Target, a Fido domain-containing protein from Methanosarcinales: MWWTKGILNEGSVEYLIYLLEKDNDRFKKAAIVLYRIITNHPFMDGNKRTAFEVADFLLRHEGYYIDARDEEIIKILIEIAKYKCSEERIIEWLKRNSRQLHSRE

Starting binder, a nanobody (VHH): QVQLVESGGGLVQAEGSLRLSCLVSGDISGYLALGWYRQAPGKQREFVARIFYLGATTYADSVRGRFTISKDNSKKTLYLQMGSLQPEDTAVYYCRLADENSYWGQGTQVTVSS

The target site spans a helical stretch from Lys48 to Arg60, a strand and loop from Tyr65 to Arg69, and another helical stretch from Asp70 to Ile78, along with Arg99 and His102. It mixes charged and hydrophobic side chains. Numbering is sequential along each chain and follows no antibody scheme.

All structures and binding effects here come from computation, and none is an experimental finding. Each variant makes one swap in the template, the best binder so far.

## Variant 1: p.Leu54Tyr

Binder Leu54, in CDR2, rests against target Glu53 and hydrogen-bonds to it through the backbone. What does tyrosine do here?

Result: Predicted affinity rises, and this variant becomes the template. Tyr54 lies against target Phe52, Glu53 and Asp56, hydrogen-bonding to Asp56, while binder Tyr53 forms new hydrogen bonds to target Arg49 and Glu53. The ring probably suits this helical surface better than leucine.

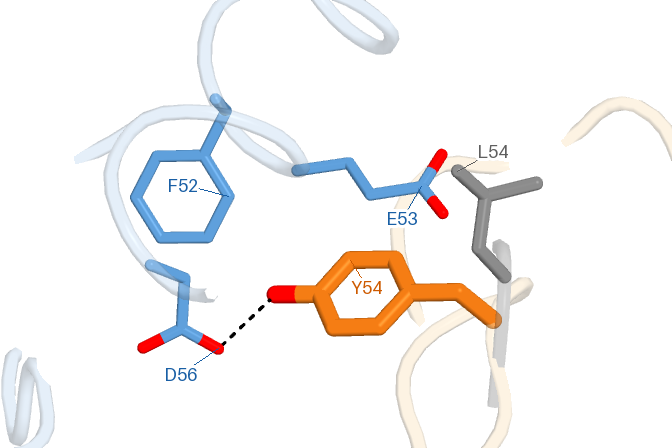
The p.Leu54Tyr swap, with the old side chain gray, the new one orange, and target Phe52, Glu53 and Asp56 blue. Throughout, dashed lines are the polar contacts of just the one model drawn; a bond that most other predictions lack is treated as absent in the text.

## Variant 2: p.Tyr54Phe

Binder Tyr54 touches target Phe52 and Glu53 and hydrogen-bonds to Asp56. What happens without its hydroxyl?

Result: Predicted affinity is about the same, and the template stays. Phe54 contacts only target Glu53. Several binder contacts with target Arg49 disappear, while binder Leu32 regains target Ile74. In this template, the hydroxyl appears dispensable.

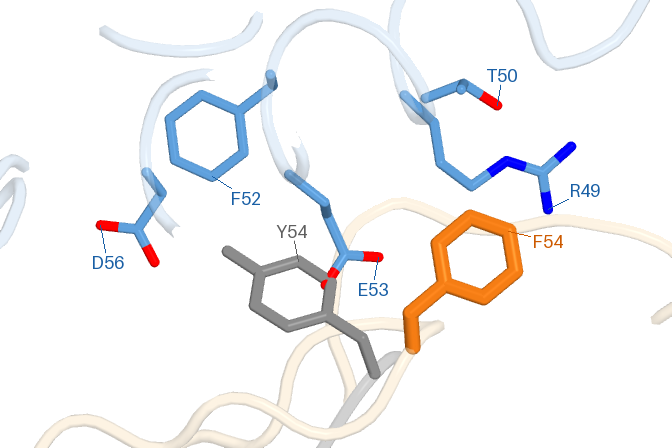
The p.Tyr54Phe swap, with target Arg49, Thr50, Phe52, Glu53 and Asp56.

## Variant 3: p.Arg96Trp

In CDR3, binder Arg96 forms salt bridges with target Asp70 and Glu71. How does tryptophan compare?

Result: The calculation strongly disfavors it, so Arg96 stays. No reliable binding pose emerges, probably because a bulky, neutral ring cannot replace a positive charge beside these acids.

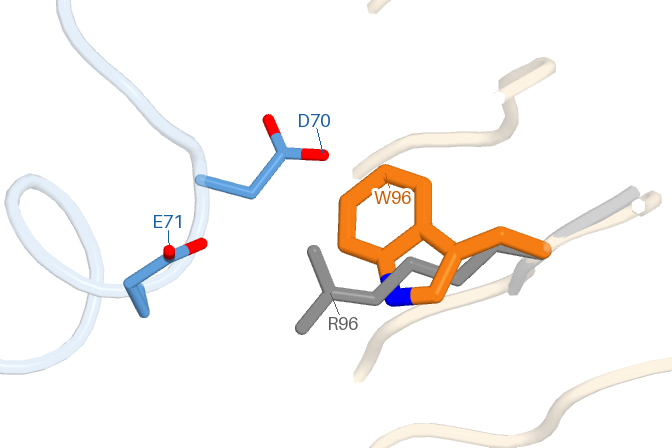
The p.Arg96Trp variant laid onto the template's pose, with target Asp70 and Glu71.

## Variant 4: p.Phe52Leu

Binder Phe52, in CDR2, sits against the target's own Phe52 and Ile73. What follows from a swap to leucine?

Result: Predicted affinity falls sharply, and the swap is dropped. The binder cannot be placed with confidence. Leucine is also hydrophobic, so the patch may need the ring's size and flat shape.

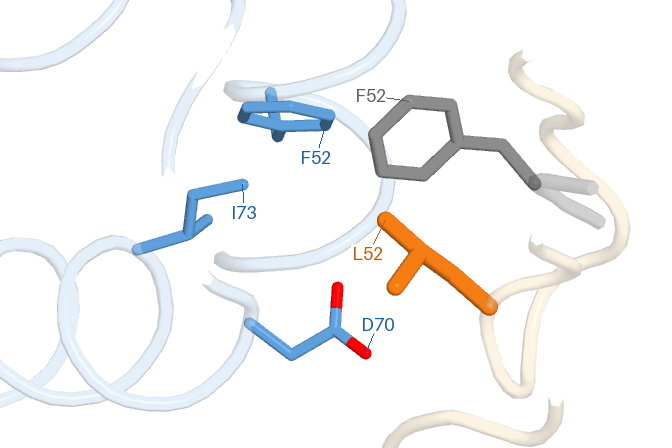
The p.Phe52Leu swap, with target Phe52, Asp70 and Ile73.

## Variant 5: p.Asp99Trp

Binder Asp99, in CDR3, makes a salt bridge with target Arg49. How does tryptophan fare in its place?

Result: This variant outperforms the template in silico and replaces it. Trp99 presses against target Lys48, Arg49 and Ile74. Binder Leu32 trades target Arg49 for Ile74, and binder Ala56 meets target Arg60. Lysine and arginine have long nonpolar stems, and covering them plausibly outweighs the lost salt bridge.

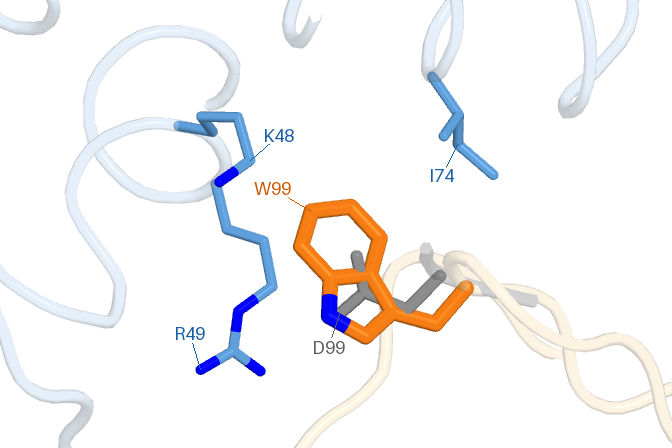
The p.Asp99Trp swap, with target Lys48, Arg49 and Ile74.

## Variant 6: p.Thr58Val

Binder Thr58, in CDR2, only grazes target Arg60, Tyr65, Ile66 and Asp67. What if a methyl replaces its hydroxyl, giving valine?

Result: The swap is expected to hurt greatly and is not kept. Val58 leans on target Tyr65, but binder Leu32 and Phe52 lose target Ile73, while binder Tyr31 and Tyr53 meet target Trp3. The lost hydrophobic packing may be the cost, though the local contacts do not explain the rearrangement.

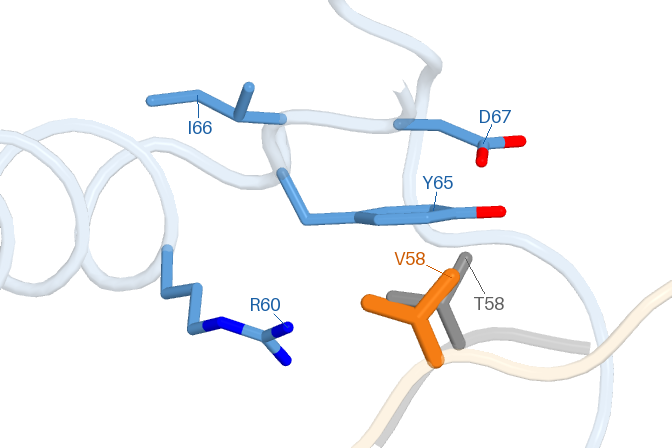
The p.Thr58Val swap, with target Arg60, Tyr65, Ile66 and Asp67.

## Variant 7: p.Tyr54Phe

With Trp99 now in the template, binder Tyr54 still touches target Phe52 and Glu53 and hydrogen-bonds to Asp56. What does phenylalanine do in this setting?

Result: Predicted affinity is far lower, with no dependable pose, so Tyr54 remains. Its hydrogen bond may matter more here, although its unchanged contacts do not reveal why. The same swap can behave differently in different templates.

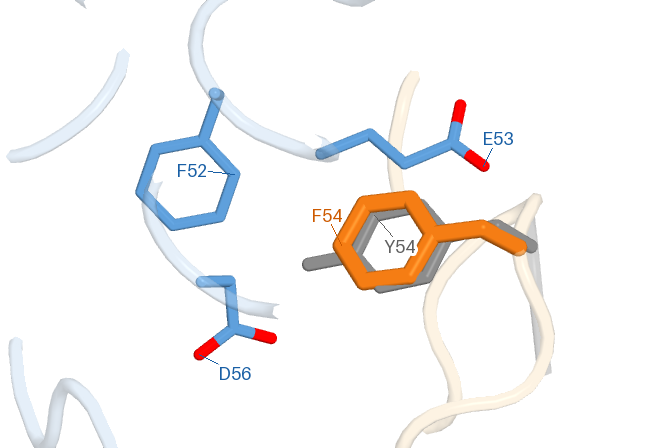
The p.Tyr54Phe variant laid onto the template's pose, with target Phe52, Glu53 and Asp56.

## Variant 8: p.Tyr31Val

In CDR1, the backbone of binder Tyr31 hydrogen-bonds to target Arg49. What is the effect of valine?

Result: It underperforms badly in silico and is set aside. The pose shifts, the Val31 backbone bonds to target Trp3, and binder Leu32 and Phe52 leave target Ile73. Tyrosine may support the loop's shape even though its contact runs through the backbone.

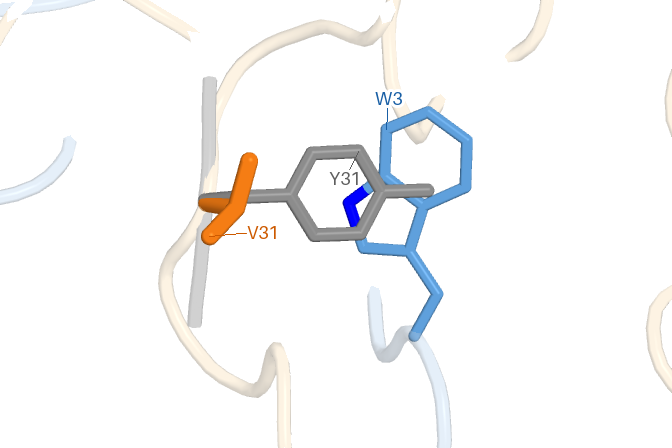
The p.Tyr31Val swap, with the old binder laid onto the new pose beside target Trp3.

## Variant 9: p.Gly30Ser

Binder Gly30, in CDR1, now only brushes target Arg49. What comes of adding a serine side chain?

Result: The calculation favors the swap, and it joins the template. The backbones of binder Ser30 and Ser29 hydrogen-bond to target Arg49. Binder Trp99 reaches target Leu77, while binder Leu32 loses target Ile74. Replacing flexible glycine may steady the loop.

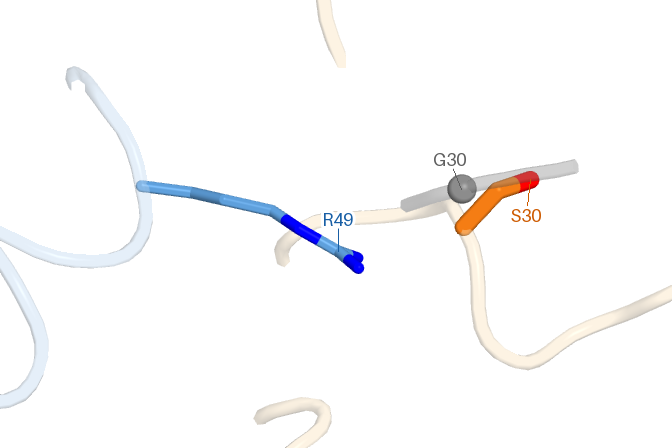
The p.Gly30Ser swap, with target Arg49.

## Variant 10: p.Tyr31Leu

Binder Tyr31 retains its backbone hydrogen bond to target Arg49. How does leucine, longer than valine, perform?

Result: Predicted affinity falls steeply, and Tyr31 is kept. No trustworthy pose is found. Both aliphatic replacements fare poorly, suggesting that the loop relies on tyrosine's ring or hydroxyl.

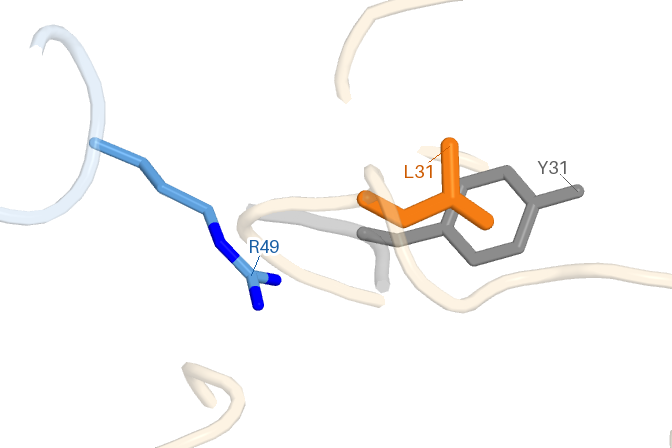
The p.Tyr31Leu variant laid onto the template's pose, with target Arg49.

## Variant 11: p.Glu100Ile

Binder Glu100, in CDR3, forms a salt bridge with target Lys48. What does hydrophobic isoleucine bring?

Result: The swap is heavily disfavored by the calculation and is discarded. The pose becomes uncertain, perhaps because the charge pair helps to hold CDR3 in place.

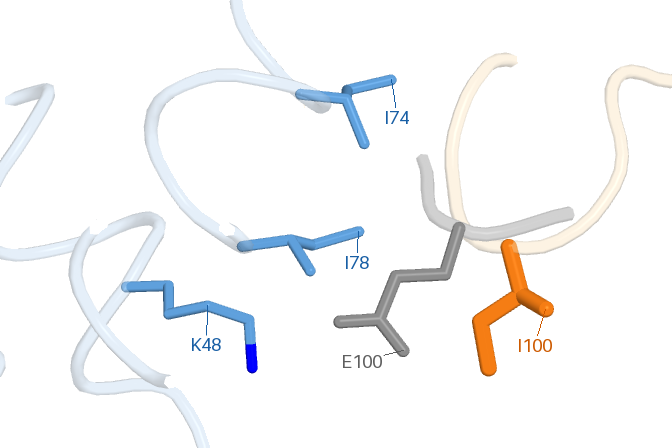
The p.Glu100Ile variant laid onto the template's pose, with target Lys48, Ile74 and Ile78.

## Variant 12: p.Ser30Thr

Binder Ser30 hydrogen-bonds to target Arg49 through its backbone. What does threonine's extra methyl do?

Result: Predicted affinity hardly moves, and Ser30 stays. Thr30 makes the same bond, so either small polar residue seems able to support the loop.

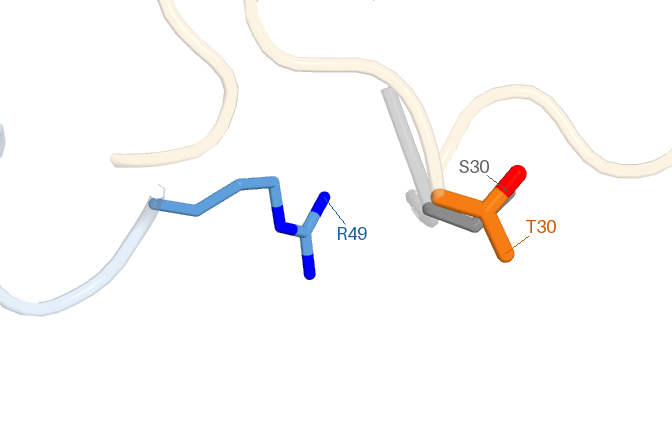
The p.Ser30Thr swap, with target Arg49.

## Variant 13: p.Arg50Pro

Binder Arg50, in CDR2, forms a salt bridge with target Asp70 and a hydrogen bond to the backbone of target Ala68. How does proline fare?

Result: It is expected to hurt severely, and the template is unchanged. No convincing pose remains. Proline cannot reproduce arginine's contacts and may also distort the binder's backbone.

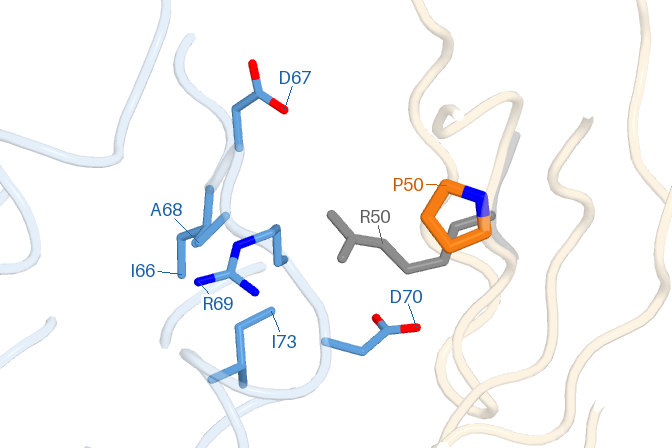
The p.Arg50Pro variant laid onto the template's pose, with target Ile66 through Asp70 and Ile73.

## Variant 14: p.Arg50Tyr

Binder Arg50 still links target Ala68 and Asp70. What about tyrosine, which is large and can donate a hydrogen bond?

Result: Predicted affinity is much lower, so Arg50 is retained. The pose is again unresolved. Tyrosine lacks proline's backbone constraint, which points to arginine's charge and reach as the likely requirements.

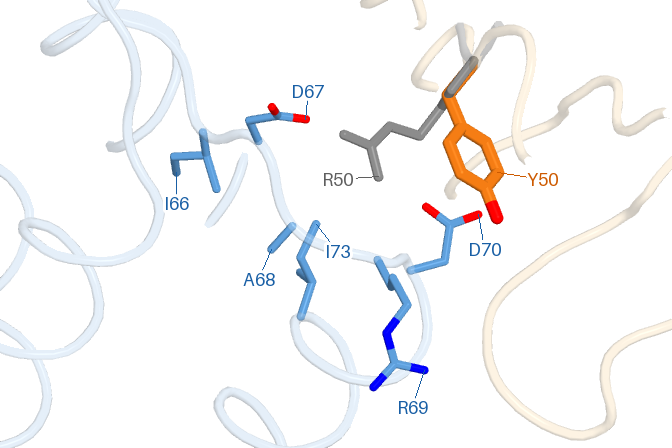
The p.Arg50Tyr variant laid onto the template's pose, with target Ile66 through Asp70 and Ile73.

## Variant 15: p.Tyr53Lys

Binder Tyr53, in CDR2, lies against target Arg49 and Glu53, hydrogen-bonding to Glu53 and the Arg49 backbone. What does lysine do here?

Result: The variant underperforms by a wide margin in silico and is dropped. It cannot be positioned reliably. Repulsion from target Arg49 may outweigh any attraction to Glu53.

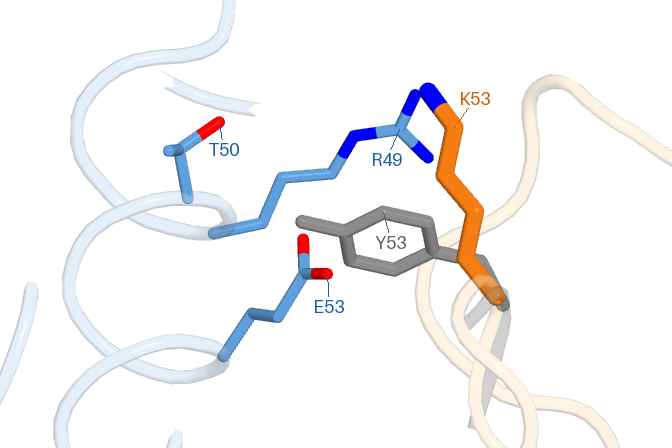
The p.Tyr53Lys variant laid onto the template's pose, with target Arg49, Thr50 and Glu53.

## Variant 16: p.Tyr53Phe

Binder Tyr53 offers target Arg49 and Glu53 both packing and hydrogen bonds. How does the ring alone compare?

Result: The calculation has no clear preference, and Tyr53 stays. Phe53 keeps the packing and loses the hydrogen bonds, which apparently add little net benefit.

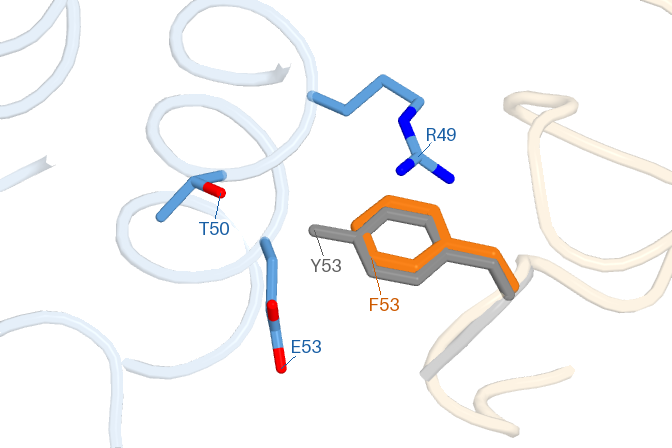
The p.Tyr53Phe swap, with target Arg49, Thr50 and Glu53.

## Variant 17: p.Tyr53Asn

Binder Tyr53 still covers target Arg49 and Glu53. What happens with small, polar asparagine?

Result: Predicted affinity is essentially level, and the template stands. Asn53 scarcely reaches either residue. Binder Leu32 gains target Asp70 and Ile74, perhaps offsetting the bonds that binder Ser29 and Tyr31 lose to target Arg49. The ring seems optional, making charge a likelier explanation for the lysine result.

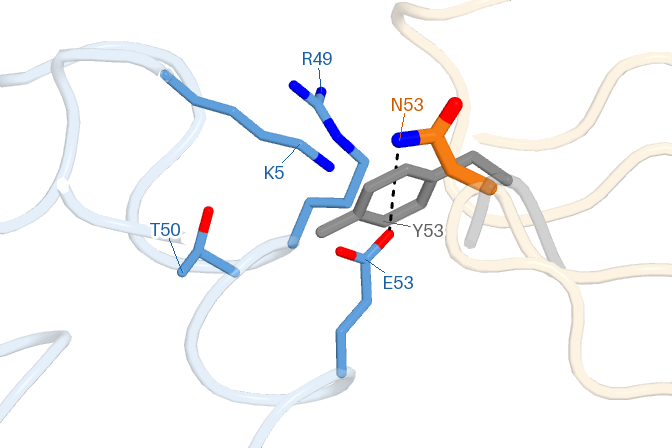
The p.Tyr53Asn swap, with target Lys5, Arg49, Thr50 and Glu53.

## The best design and its lessons

The best design carries p.Leu54Tyr, p.Asp99Trp and p.Gly30Ser. It far outperforms the starting binder in silico, and its interface is predicted with confidence.

Final sequence: QVQLVESGGGLVQAEGSLRLSCLVSGDISSYLALGWYRQAPGKQREFVARIFYYGATTYADSVRGRFTISKDNSKKTLYLQMGSLQPEDTAVYYCRLAWENSYWGQGTQVTVSS

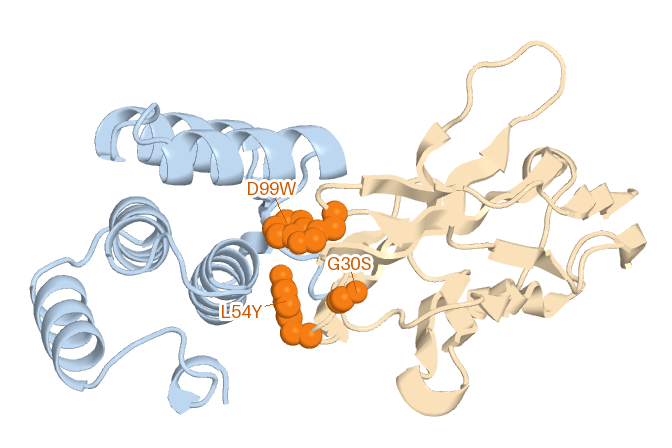
The final complex, with the target pale blue, the binder pale orange and the changed side chains as orange spheres.

The predictions favor a binder that matches the site's charges, with arginines at 50 and 96 facing target Asp70, the latter also reaching Glu71, and glutamate at 100 facing target Lys48. They also favor aromatic packing: binder Phe52 on target Phe52 and Ile73, binder Tyr54 along target Phe52, Glu53 and Asp56, and binder Trp99 across target Lys48, Arg49, Ile74 and Leu77. CDR1 offers its backbone to target Arg49 and does best with serine or threonine at 30 and tyrosine at 31.

Binder position 53 accepts tyrosine, phenylalanine or asparagine, but the predictions argue against lysine there. They also argue against removing the charges at 50, 96 or 100, against the aliphatic swaps tried at 31, 52 and 58, and against losing the Tyr54 hydroxyl once Trp99 is present.